# Reading a nanobody interface on RimM

W81 is the landmark of this site: a broad, flat aromatic side chain on the target, with the target's F85, P60, L62 and V66 close by. Together they form a greasy patch. Away from it, the surface becomes more mixed, with M34, V41, V43 and L58 lying near the polar or charged D32, T36 and N39.

The target is the 16S rRNA-processing protein RimM from Gammaproteobacteria, a factor that helps mature the small ribosomal subunit. The sequence used here may be only one of its domains.

Target: MPQLEEGDYYWKDLMGCQVVTTEGYDLGKVVDMMETGSNDVLVIKANLKDAFGIKERLVPFLDGQVIKKVDLTTRSIEVDWDPGFLTTG

The binder is a nanobody, numbered sequentially along the chain shown, not by an antibody scheme.

Starting design: DVQLVESGGGSVQAGGSLRLSCAASGRTSDIIIMAWFRQAPGKEREFVVAIIPSGGGTSYADSVKGRFTISVDNAKDTVYLQMNSLKPEDTAVYYCAALTYSRRTKKFSDYWGLGTQVTVSS

Predicted complex (target, then binder):
Amino acid sequence: MPQLEEGDYYWKDLMGCQVVTTEGYDLGKVVDMMETGSNDVLVIKANLKDAFGIKERLVPFLDGQVIKKVDLTTRSIEVDWDPGFLTTG
Amino acid sequence: DVQLVESGGGSVQAGGSLRLSCAASGRTSDIIIMAWFRQAPGKEREFVVAIIPSGGGTSYADSVKGRFTISVDNAKDTVYLQMNSLKPEDTAVYYCAALTYSRRTKKFSDYWGLGTQVTVSS
Repeated sequence: MPQLEEGDYYWKDLMGCQVVTTEGYDLGKVVDMMETGSNDVLVIKANLKDAFGIKERLVPFLDGQVIKKVDLTTRSIEVDWDPGFLTTG
Repeated sequence: DVQLVESGGGSVQAGGSLRLSCAASGRTSDIIIMAWFRQAPGKEREFVVAIIPSGGGTSYADSVKGRFTISVDNAKDTVYLQMNSLKPEDTAVYYCAALTYSRRTKKFSDYWGLGTQVTVSS
């Protein structure tokens, strides 16, 4: 659910949310946001057993295309994202 | 597509400084994130720092906060990594990476440089 003050709401309310892809892959938890006011990026700390061996992921906060659902009751974010981006060359 | 070329690596004593550059070419207007990763021998590749070139937003790994600074020169499509107070634990190959988004195809792609060696001796 969005809150009344949109800018403050997105940053502080997203910290610690679990991020899961639409295909069910657990990307980890939000630990930071790269803010510009318009082209924000979530920084996600991956689980210790992440299949790609990565510690952190970067997921663009593109509402609708990438960000499919934000559920602050369950503290979760559903994203359409390839877990392999920016993990290995 | 996008090509990334790192430079500026080398050897320094602990406590020293180095400045890395990553020059991007090709479809650079599609770049939405520029980042540095590093890989030490026998370890997984790890995130170091990223920047959103259009707005300057940054994120640093905890291990480098306060010591490393990323910046961008959009006229040259180049990002810089100023590395100060270097430690032996910073020894690694440093890779430049970019994430692109095509508005035409609605697709994301990632691109990687070949890396530049940084060696910090005690």

In the starting model, the binder's F108 and L99, both in CDR3, cover the greasy patch. D110, also in CDR3, hydrogen-bonds to the backbone of the target's L86. In CDR2, I52 sits among M34, T36, N39, D40 and V41, while S59 reaches D32 and M34.

Everything below is computed, structures and outcomes alike: each verdict rests on how a structure prediction model rates the interface, and no assay is involved. Each variant is compared with the baseline, meaning the best design so far.

## S59Y + F108I

Can you tell me whether S59Y + F108I improves or worsens predicted binding to the target? It worsens it, by a plain margin, so the starting design remains the baseline.

S59 hydrogen-bonds to the target's D32 and touches M34. Y59 gives up the D32 contact but covers M34 and V43. At the other end of the site, F108 spans P60, L62, V66, W81 and F85, whereas I108 keeps only W81 and F85. The smaller, non-aromatic side chain probably covers less of the greasy patch, though this pair alone cannot say which replacement does the harm.

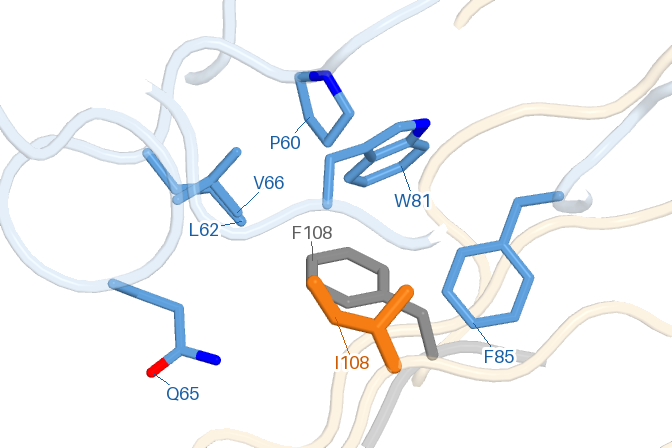
Close-up of F108I near the target's P60, L62, Q65, V66, W81 and F85, with the old side chain in gray, the new one in orange and the target's residues in blue. Only one of the repeated predictions is pictured each time, with dashes for its possible hydrogen bonds; some don't hold up in repeat predictions, and the text doesn't count them.

## Y101V + F108Y

Could I trouble you to assess whether Y101V + F108Y turns this binder into a better or a worse one? A far worse binder, by prediction, and the baseline stands.

In the baseline, Y101 hydrogen-bonds to the target's Q65 and rests against it, next to F108 on the greasy patch. With both replaced, the model finds no placement it trusts, so there are no new contacts to read. Valine cannot hydrogen-bond through its side chain, which may cost the link to Q65, and tyrosine brings a polar hydroxyl to a greasy area. The two effects cannot be separated here.

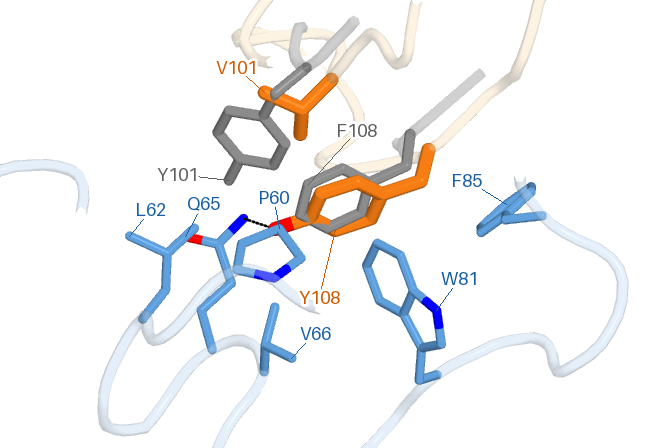
Close-up of F108Y and Y101V near the target's P60, L62, Q65, V66, W81 and F85.

## S54D + G56S

I would appreciate it if you could let me know whether the S54D + G56S substitution tends to improve or spoil predicted binding. It tends to spoil it, by a large margin, and the baseline is unchanged.

Both positions are in CDR2. S54 hydrogen-bonds to the target's N39, and G56 only grazes T36. The model no longer places the variant with any confidence, so what D54 and S56 would touch is unknown. One possible factor is the negative charge that aspartate brings close to the target's E35 and D40, but the contacts cannot confirm it.

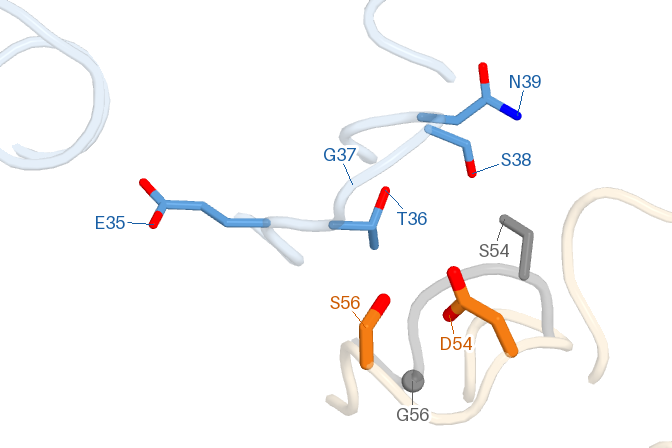
Close-up of G56S and S54D near the target's E35, T36, G37, S38 and N39.

## F108I

Judge the F108I variant: does predicted binding to the target drop? Yes, it plainly drops, and F108 stays in the baseline.

This is the single replacement on its own. F108 touches P60, L62, V66, W81 and F85; I108 reaches only W81 and F85. Y101 picks up L62, but the binder's F37 loses L86, W112 loses T88, and the salt bridge from E46 to the target's K55 disappears. In this starting background, the likely reason is that isoleucine is too small to replace the phenylalanine's greasy coverage.

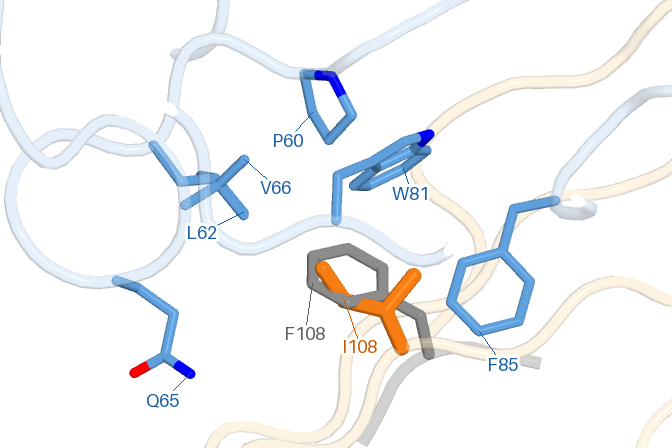
Close-up of F108I near the target's P60, L62, Q65, V66, W81 and F85.

## K106L

I am working through a panel of designs and would really appreciate your view: does K106L make the binder stick better to the target, as predicted? No, binding stays roughly where it was, and the baseline keeps K106.

K106 is in CDR3, and its contact with the target's Q65 is a hydrogen bond made by its own backbone. L106 makes the same one. Swapping a charged side chain for a greasy one leaves that link in place, which probably explains why so little changes.

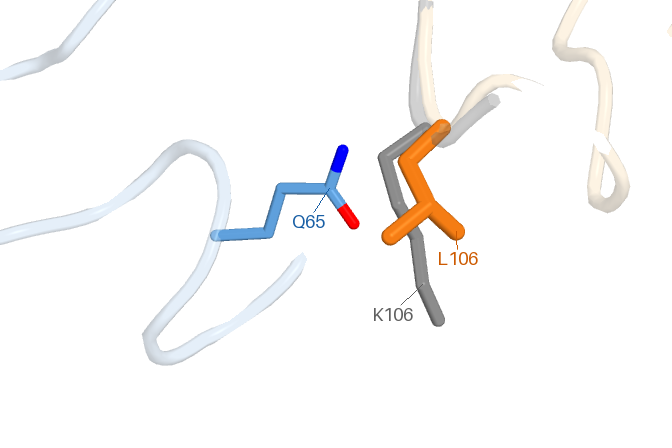
Close-up of K106L near the target's Q65.

## S54A + D110S

Can you tell me whether S54A + D110S improves or worsens predicted binding to the target? It worsens it by a large margin, and the baseline holds.

S54 loses its hydrogen bond to the target's N39, since alanine has no polar group to offer, and A54 finds no lasting partner. D110 starts out against F85 and L86, with its side chain hydrogen-bonded to the backbone of L86. S110 keeps only the packing against L86. F37 also loses L86, and K106 loses its backbone link to Q65. Lost polar contacts at both positions fit the result, but their shares are unknown.

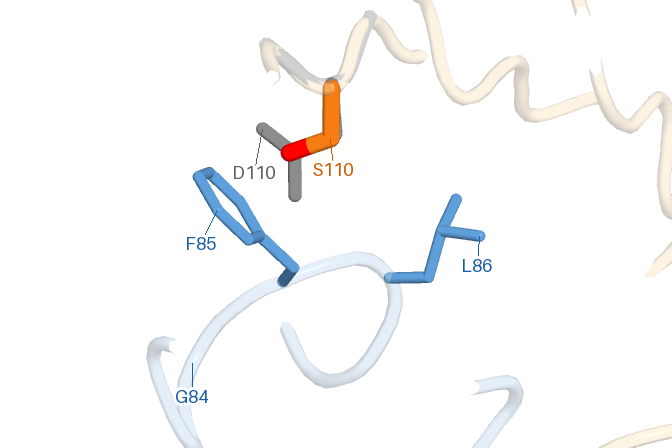
Close-up of D110S near the target's G84, F85 and L86.

## S59Y + Y101H

Could I trouble you to assess whether S59Y + Y101H turns this binder into a better or a worse one? A better binder, by prediction. Both replacements are carried forward, and the new baseline has Y59 and H101.

S59 hydrogen-bonds to D32 and touches M34. Y59 instead lies against D32, M34 and V43, so a larger aromatic side chain covers more of this mixed surface. H101 keeps the hydrogen bond to Q65 that Y101 made, though not the packing against it. E46 loses its salt bridge with K55. The wider coverage by Y59 is a plausible source of the gain, but H101 arrives with it and may share the credit.

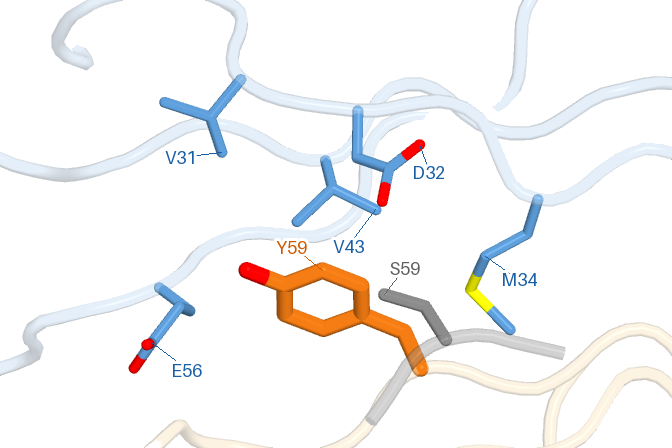
Close-up of S59Y near the target's V31, D32, M34, V43 and E56.

## H101Q + D110T

I would appreciate it if you could let me know whether the H101Q + D110T substitution tends to improve or spoil predicted binding. It tends to spoil it, by a large margin, so H101 and D110 stay.

Q101 still hydrogen-bonds to the target's Q65, as H101 does. The clearer change is at 110: D110 touches F85 and hydrogen-bonds to the backbone of L86, while T110 only packs against L86. Framework contacts thin out too, from F37 to I54, E44 to G53 and F47 to E56. Losing aspartate's hydrogen bond is the likelier cause, though the pair leaves some doubt.

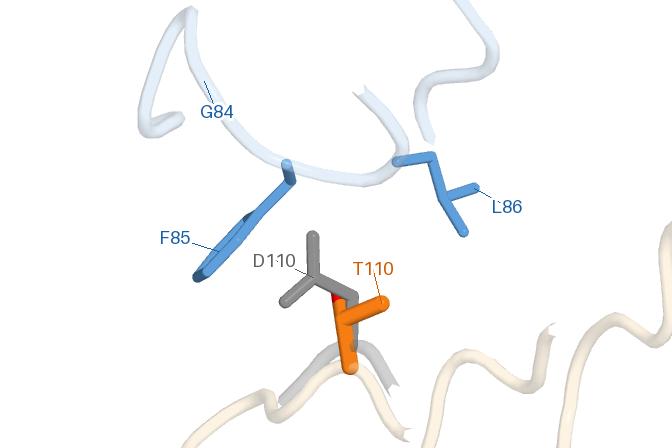
Close-up of D110T near the target's G84, F85 and L86.

## Y59E + L99F

Judge the Y59E + L99F variant: does predicted binding to the target drop? Yes, it drops a long way, and the baseline is kept.

Y59 lies against the target's D32, M34 and V43, and L99 nestles among P60, W81, F85 and L86. The variant has no placement the model trusts, so its contacts are unknown. Glutamate would put a negative charge near the negative D32, a likely clash of charges. Whether the larger F99 also hurts cannot be told from this pair.

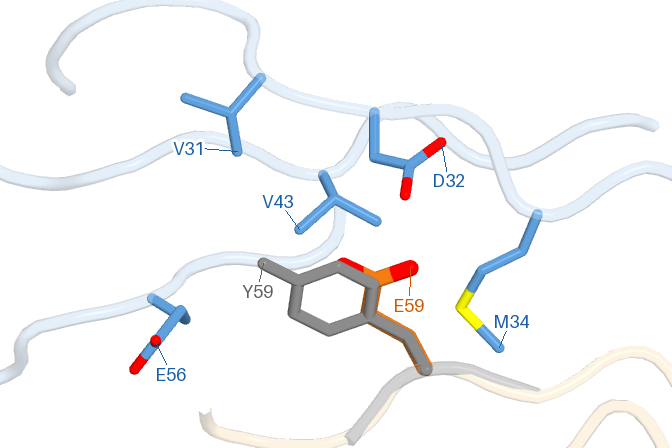
Close-up of Y59E near the target's V31, D32, M34, V43 and E56, with the variant laid onto the earlier design's pose.

## F108Y + D110N

I am working through a panel of designs and would really appreciate your view: does F108Y + D110N make the binder stick better to the target, as predicted? No, it makes predicted binding far worse, and the baseline does not move.

F108 covers P60, L62, V66, W81 and F85, while D110 touches F85 and hydrogen-bonds to the backbone of L86. Once both are replaced, the model cannot settle on a placement. Tyrosine adds a polar group at a greasy patch and asparagine removes a negative charge; either could matter, and nothing here separates them.

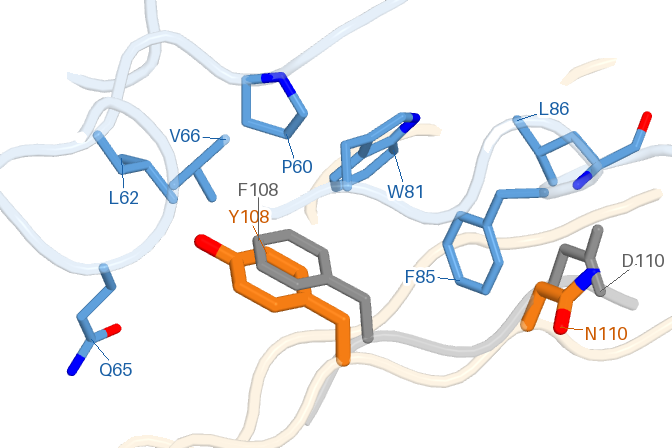
Close-up of F108Y and D110N near the target's P60, L62, Q65, V66, W81, F85 and L86.

## F108Y + D110G

Can you tell me whether F108Y + D110G improves or worsens predicted binding to the target? It worsens it, again by a large margin, and F108 and D110 remain in the baseline.

The starting contacts are those of the previous variant, and again no trustworthy placement emerges. Glycine has no side chain to make D110's hydrogen bond to the backbone of L86, so that link must go. Y108 may add to the trouble, but the pair does not show how much.

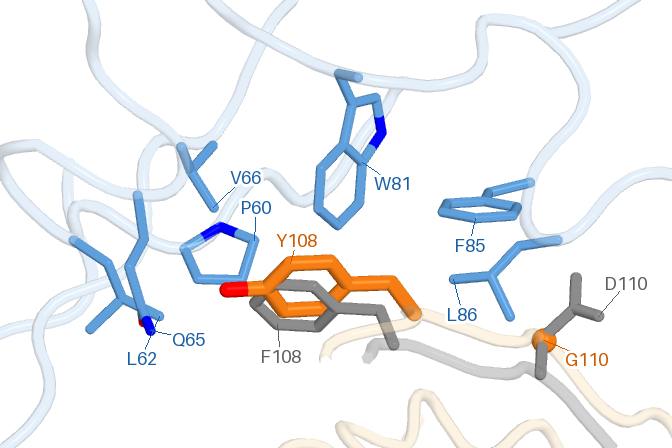
Close-up of F108Y and D110G near the target's P60, L62, Q65, V66, W81, F85 and L86.

## I52F + L99Y

Could I trouble you to assess whether I52F + L99Y turns this binder into a better or a worse one? A far worse binder, by prediction, and the baseline stays.

Here the model does place the binder, but differently. I52 normally sits against the target's M34, T36 and V41; the new F52 lies against the target's own F52 and P83. L99 leaves P60, W81, F85 and L86, and Y99 instead hydrogen-bonds to the backbone of K49 and touches D50 and A51. Two larger aromatic side chains may not fit the original arrangement, but which one shifts the binder is unclear.

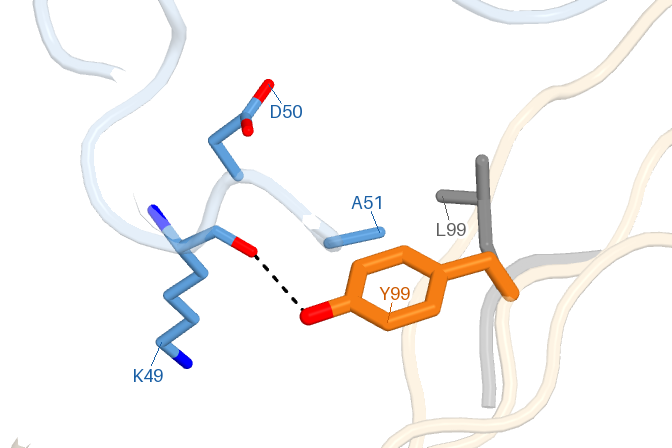
Close-up of L99Y near the target's K49, D50 and A51, with the old binder laid onto the new pose.

## Y59P

I would appreciate it if you could let me know whether the Y59P substitution tends to improve or spoil predicted binding. It tends to spoil it, by a large margin, and Y59 stays.

This variant isolates position 59. Y59 covers D32, M34 and V43 on the target; with P59, the model has no reliable placement to offer. Proline is smaller and has no aromatic ring, so it probably cannot supply the same coverage.

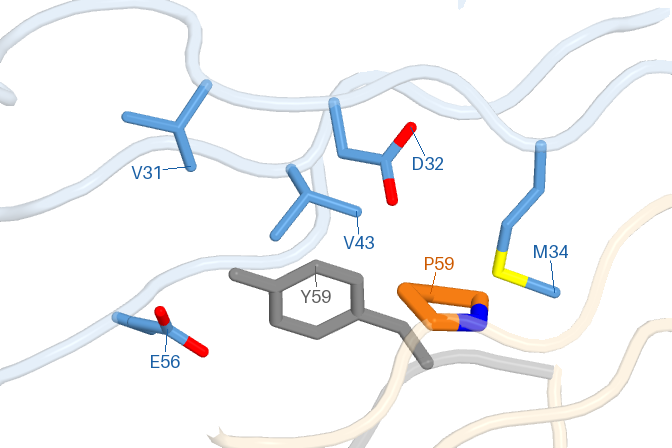
Close-up of Y59P near the target's V31, D32, M34, V43 and E56.

## G57R + F108V

Judge the G57R + F108V variant: does predicted binding to the target drop? Yes, it drops sharply, and the baseline is unchanged.

G57, in CDR2, only brushes M34 and E35. R57 gains contacts: its side chain hydrogen-bonds to the backbone of M33 and packs against M34. I52 and S54 also gain N39. Meanwhile V108 keeps W81 and F85 but loses P60, L62 and V66, F37 loses I54, and L99 loses F85. Valine's smaller bulk may explain part of the drop, though the arginine cannot be cleared.

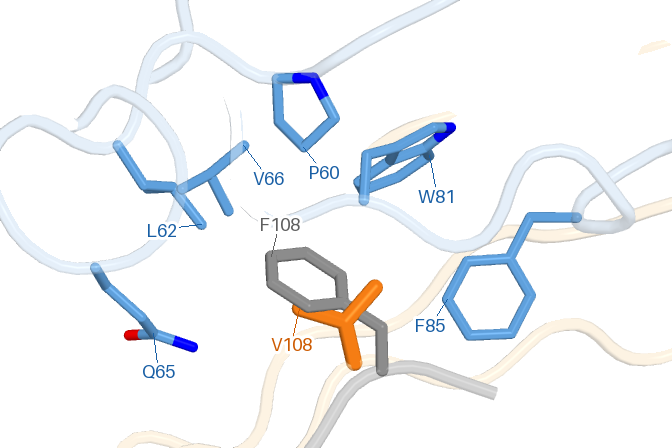
Close-up of F108V near the target's P60, L62, Q65, V66, W81 and F85.

## G57S

I am working through a panel of designs and would really appreciate your view: does G57S make the binder stick better to the target, as predicted? Yes, it improves predicted binding, and S57 joins Y59 and H101 in the new baseline.

G57 has no side chain and makes only slight contact with M34 and E35. S57 packs against M34, and its side chain hydrogen-bonds to the backbone of E35. I52 also gains N39. A small polar side chain seems to add a useful link here, and since this is a single replacement, the gain belongs to it.

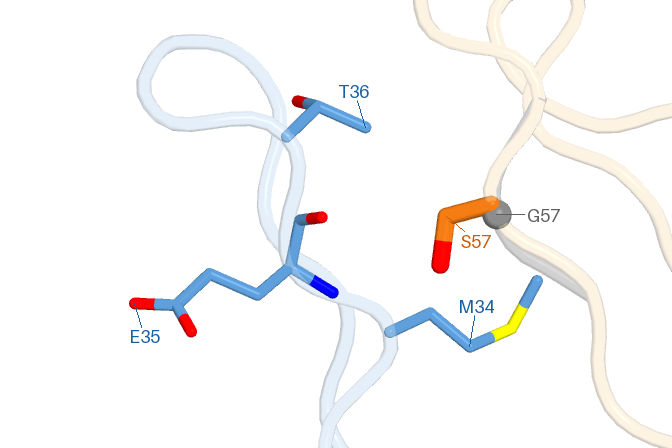
Close-up of G57S near the target's M34, E35 and T36.

## A50G + F108I

Can you tell me whether A50G + F108I improves or worsens predicted binding to the target? It improves it. Both replacements are carried forward, giving a baseline with G50, S57, Y59, H101 and I108.

A50 packs against M34, while G50 makes only light contact with M34 and L58. F108 covers P60, V66, W81 and F85 in this baseline, and I108 keeps W81 and F85. F47 gains L58. These contacts do not account for the improvement, because more is lost than gained. F108I alone is worse in the starting design, so its effect may depend on the background, on A50G or on both.

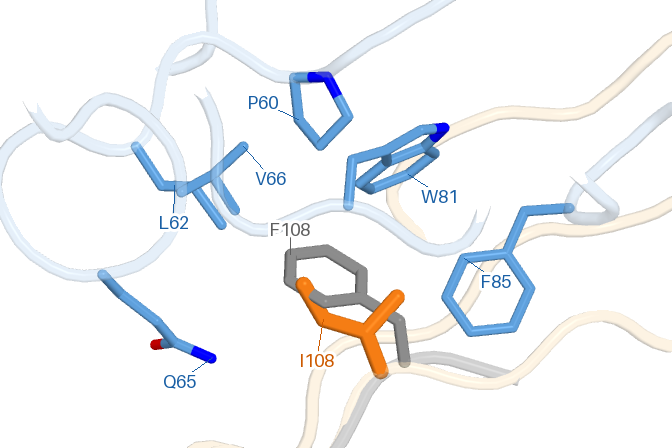
Close-up of F108I near the target's P60, L62, Q65, V66, W81 and F85.

## Y59W + A97V

Could I trouble you to assess whether Y59W + A97V turns this binder into a better or a worse one? A far worse binder, by prediction, and the baseline keeps Y59 and A97.

Y59 rests against D32, M34 and V43, and A97 lightly meets L86. The model finds no dependable placement for the variant. Tryptophan is aromatic but larger than tyrosine, and valine is bulkier than alanine, so crowding is possible at either position.

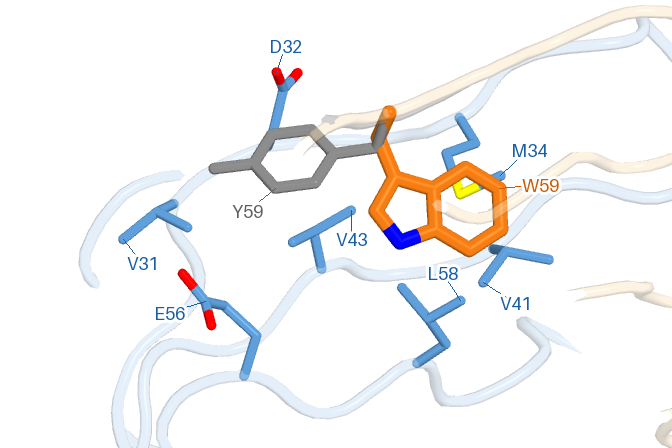
Close-up of Y59W near the target's V31, D32, M34, V41, V43, E56 and L58, with the variant laid onto the earlier design's pose.

## The best design

The overall best carries A50G, G57S, S59Y, Y101H and F108I. It is predicted to be far better than the starting design, with a confidently modelled interface. Whether it really binds is unknown.

Final design: DVQLVESGGGSVQAGGSLRLSCAASGRTSDIIIMAWFRQAPGKEREFVVGIIPSGGSTYYADSVKGRFTISVDNAKDTVYLQMNSLKPEDTAVYYCAALTHSRRTKKISDYWGLGTQVTVSS

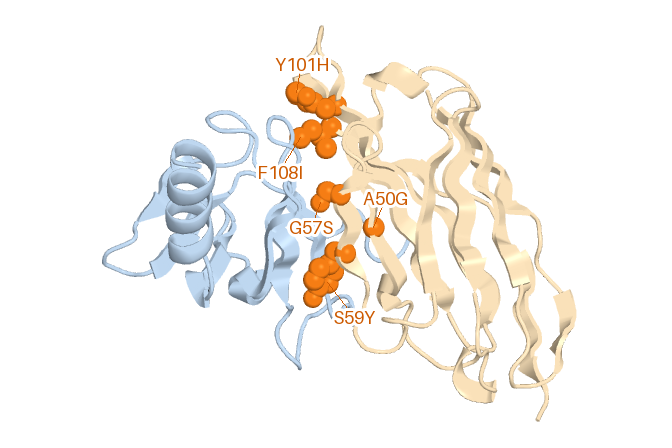
The whole final complex, with the target in pale blue, the binder in pale orange and the side chains that differ from the start as orange spheres.

## What this target wants from a binder

The predictions favor greasy side chains in CDR3 facing W81 and F85. At 99, leucine serves well, and both aromatic replacements sit in losing pairs. At 108 the choice depends on context: phenylalanine beats isoleucine in the starting design, yet isoleucine succeeds alongside A50G in a later one. Tyrosine at 108 appears only in pairs that fare far worse, so it looks risky.

Next to that patch, they favor aspartate at 110, hydrogen-bonded to the backbone of L86. Serine, threonine, asparagine and glycine all fare far worse, though always with a partner. At 101, a side chain that can hydrogen-bond to Q65 seems useful, but glutamine's failure beside D110T shows that this bond is not enough. At 106 the backbone does the work, so the side chain matters little.

In CDR2, tyrosine at 59 suits D32, M34 and V43. Proline alone is far worse there, and glutamate and tryptophan fail in pairs. Serine at 57 is the clearest single gain, through the backbone of E35. Serine at 54 and isoleucine at 52 are best kept, with less certainty, since their replacements were tried only in pairs.

What to avoid, on these predictions, is negative charge near D32, loss of the polar link to L86, and extra bulk where the fit already works.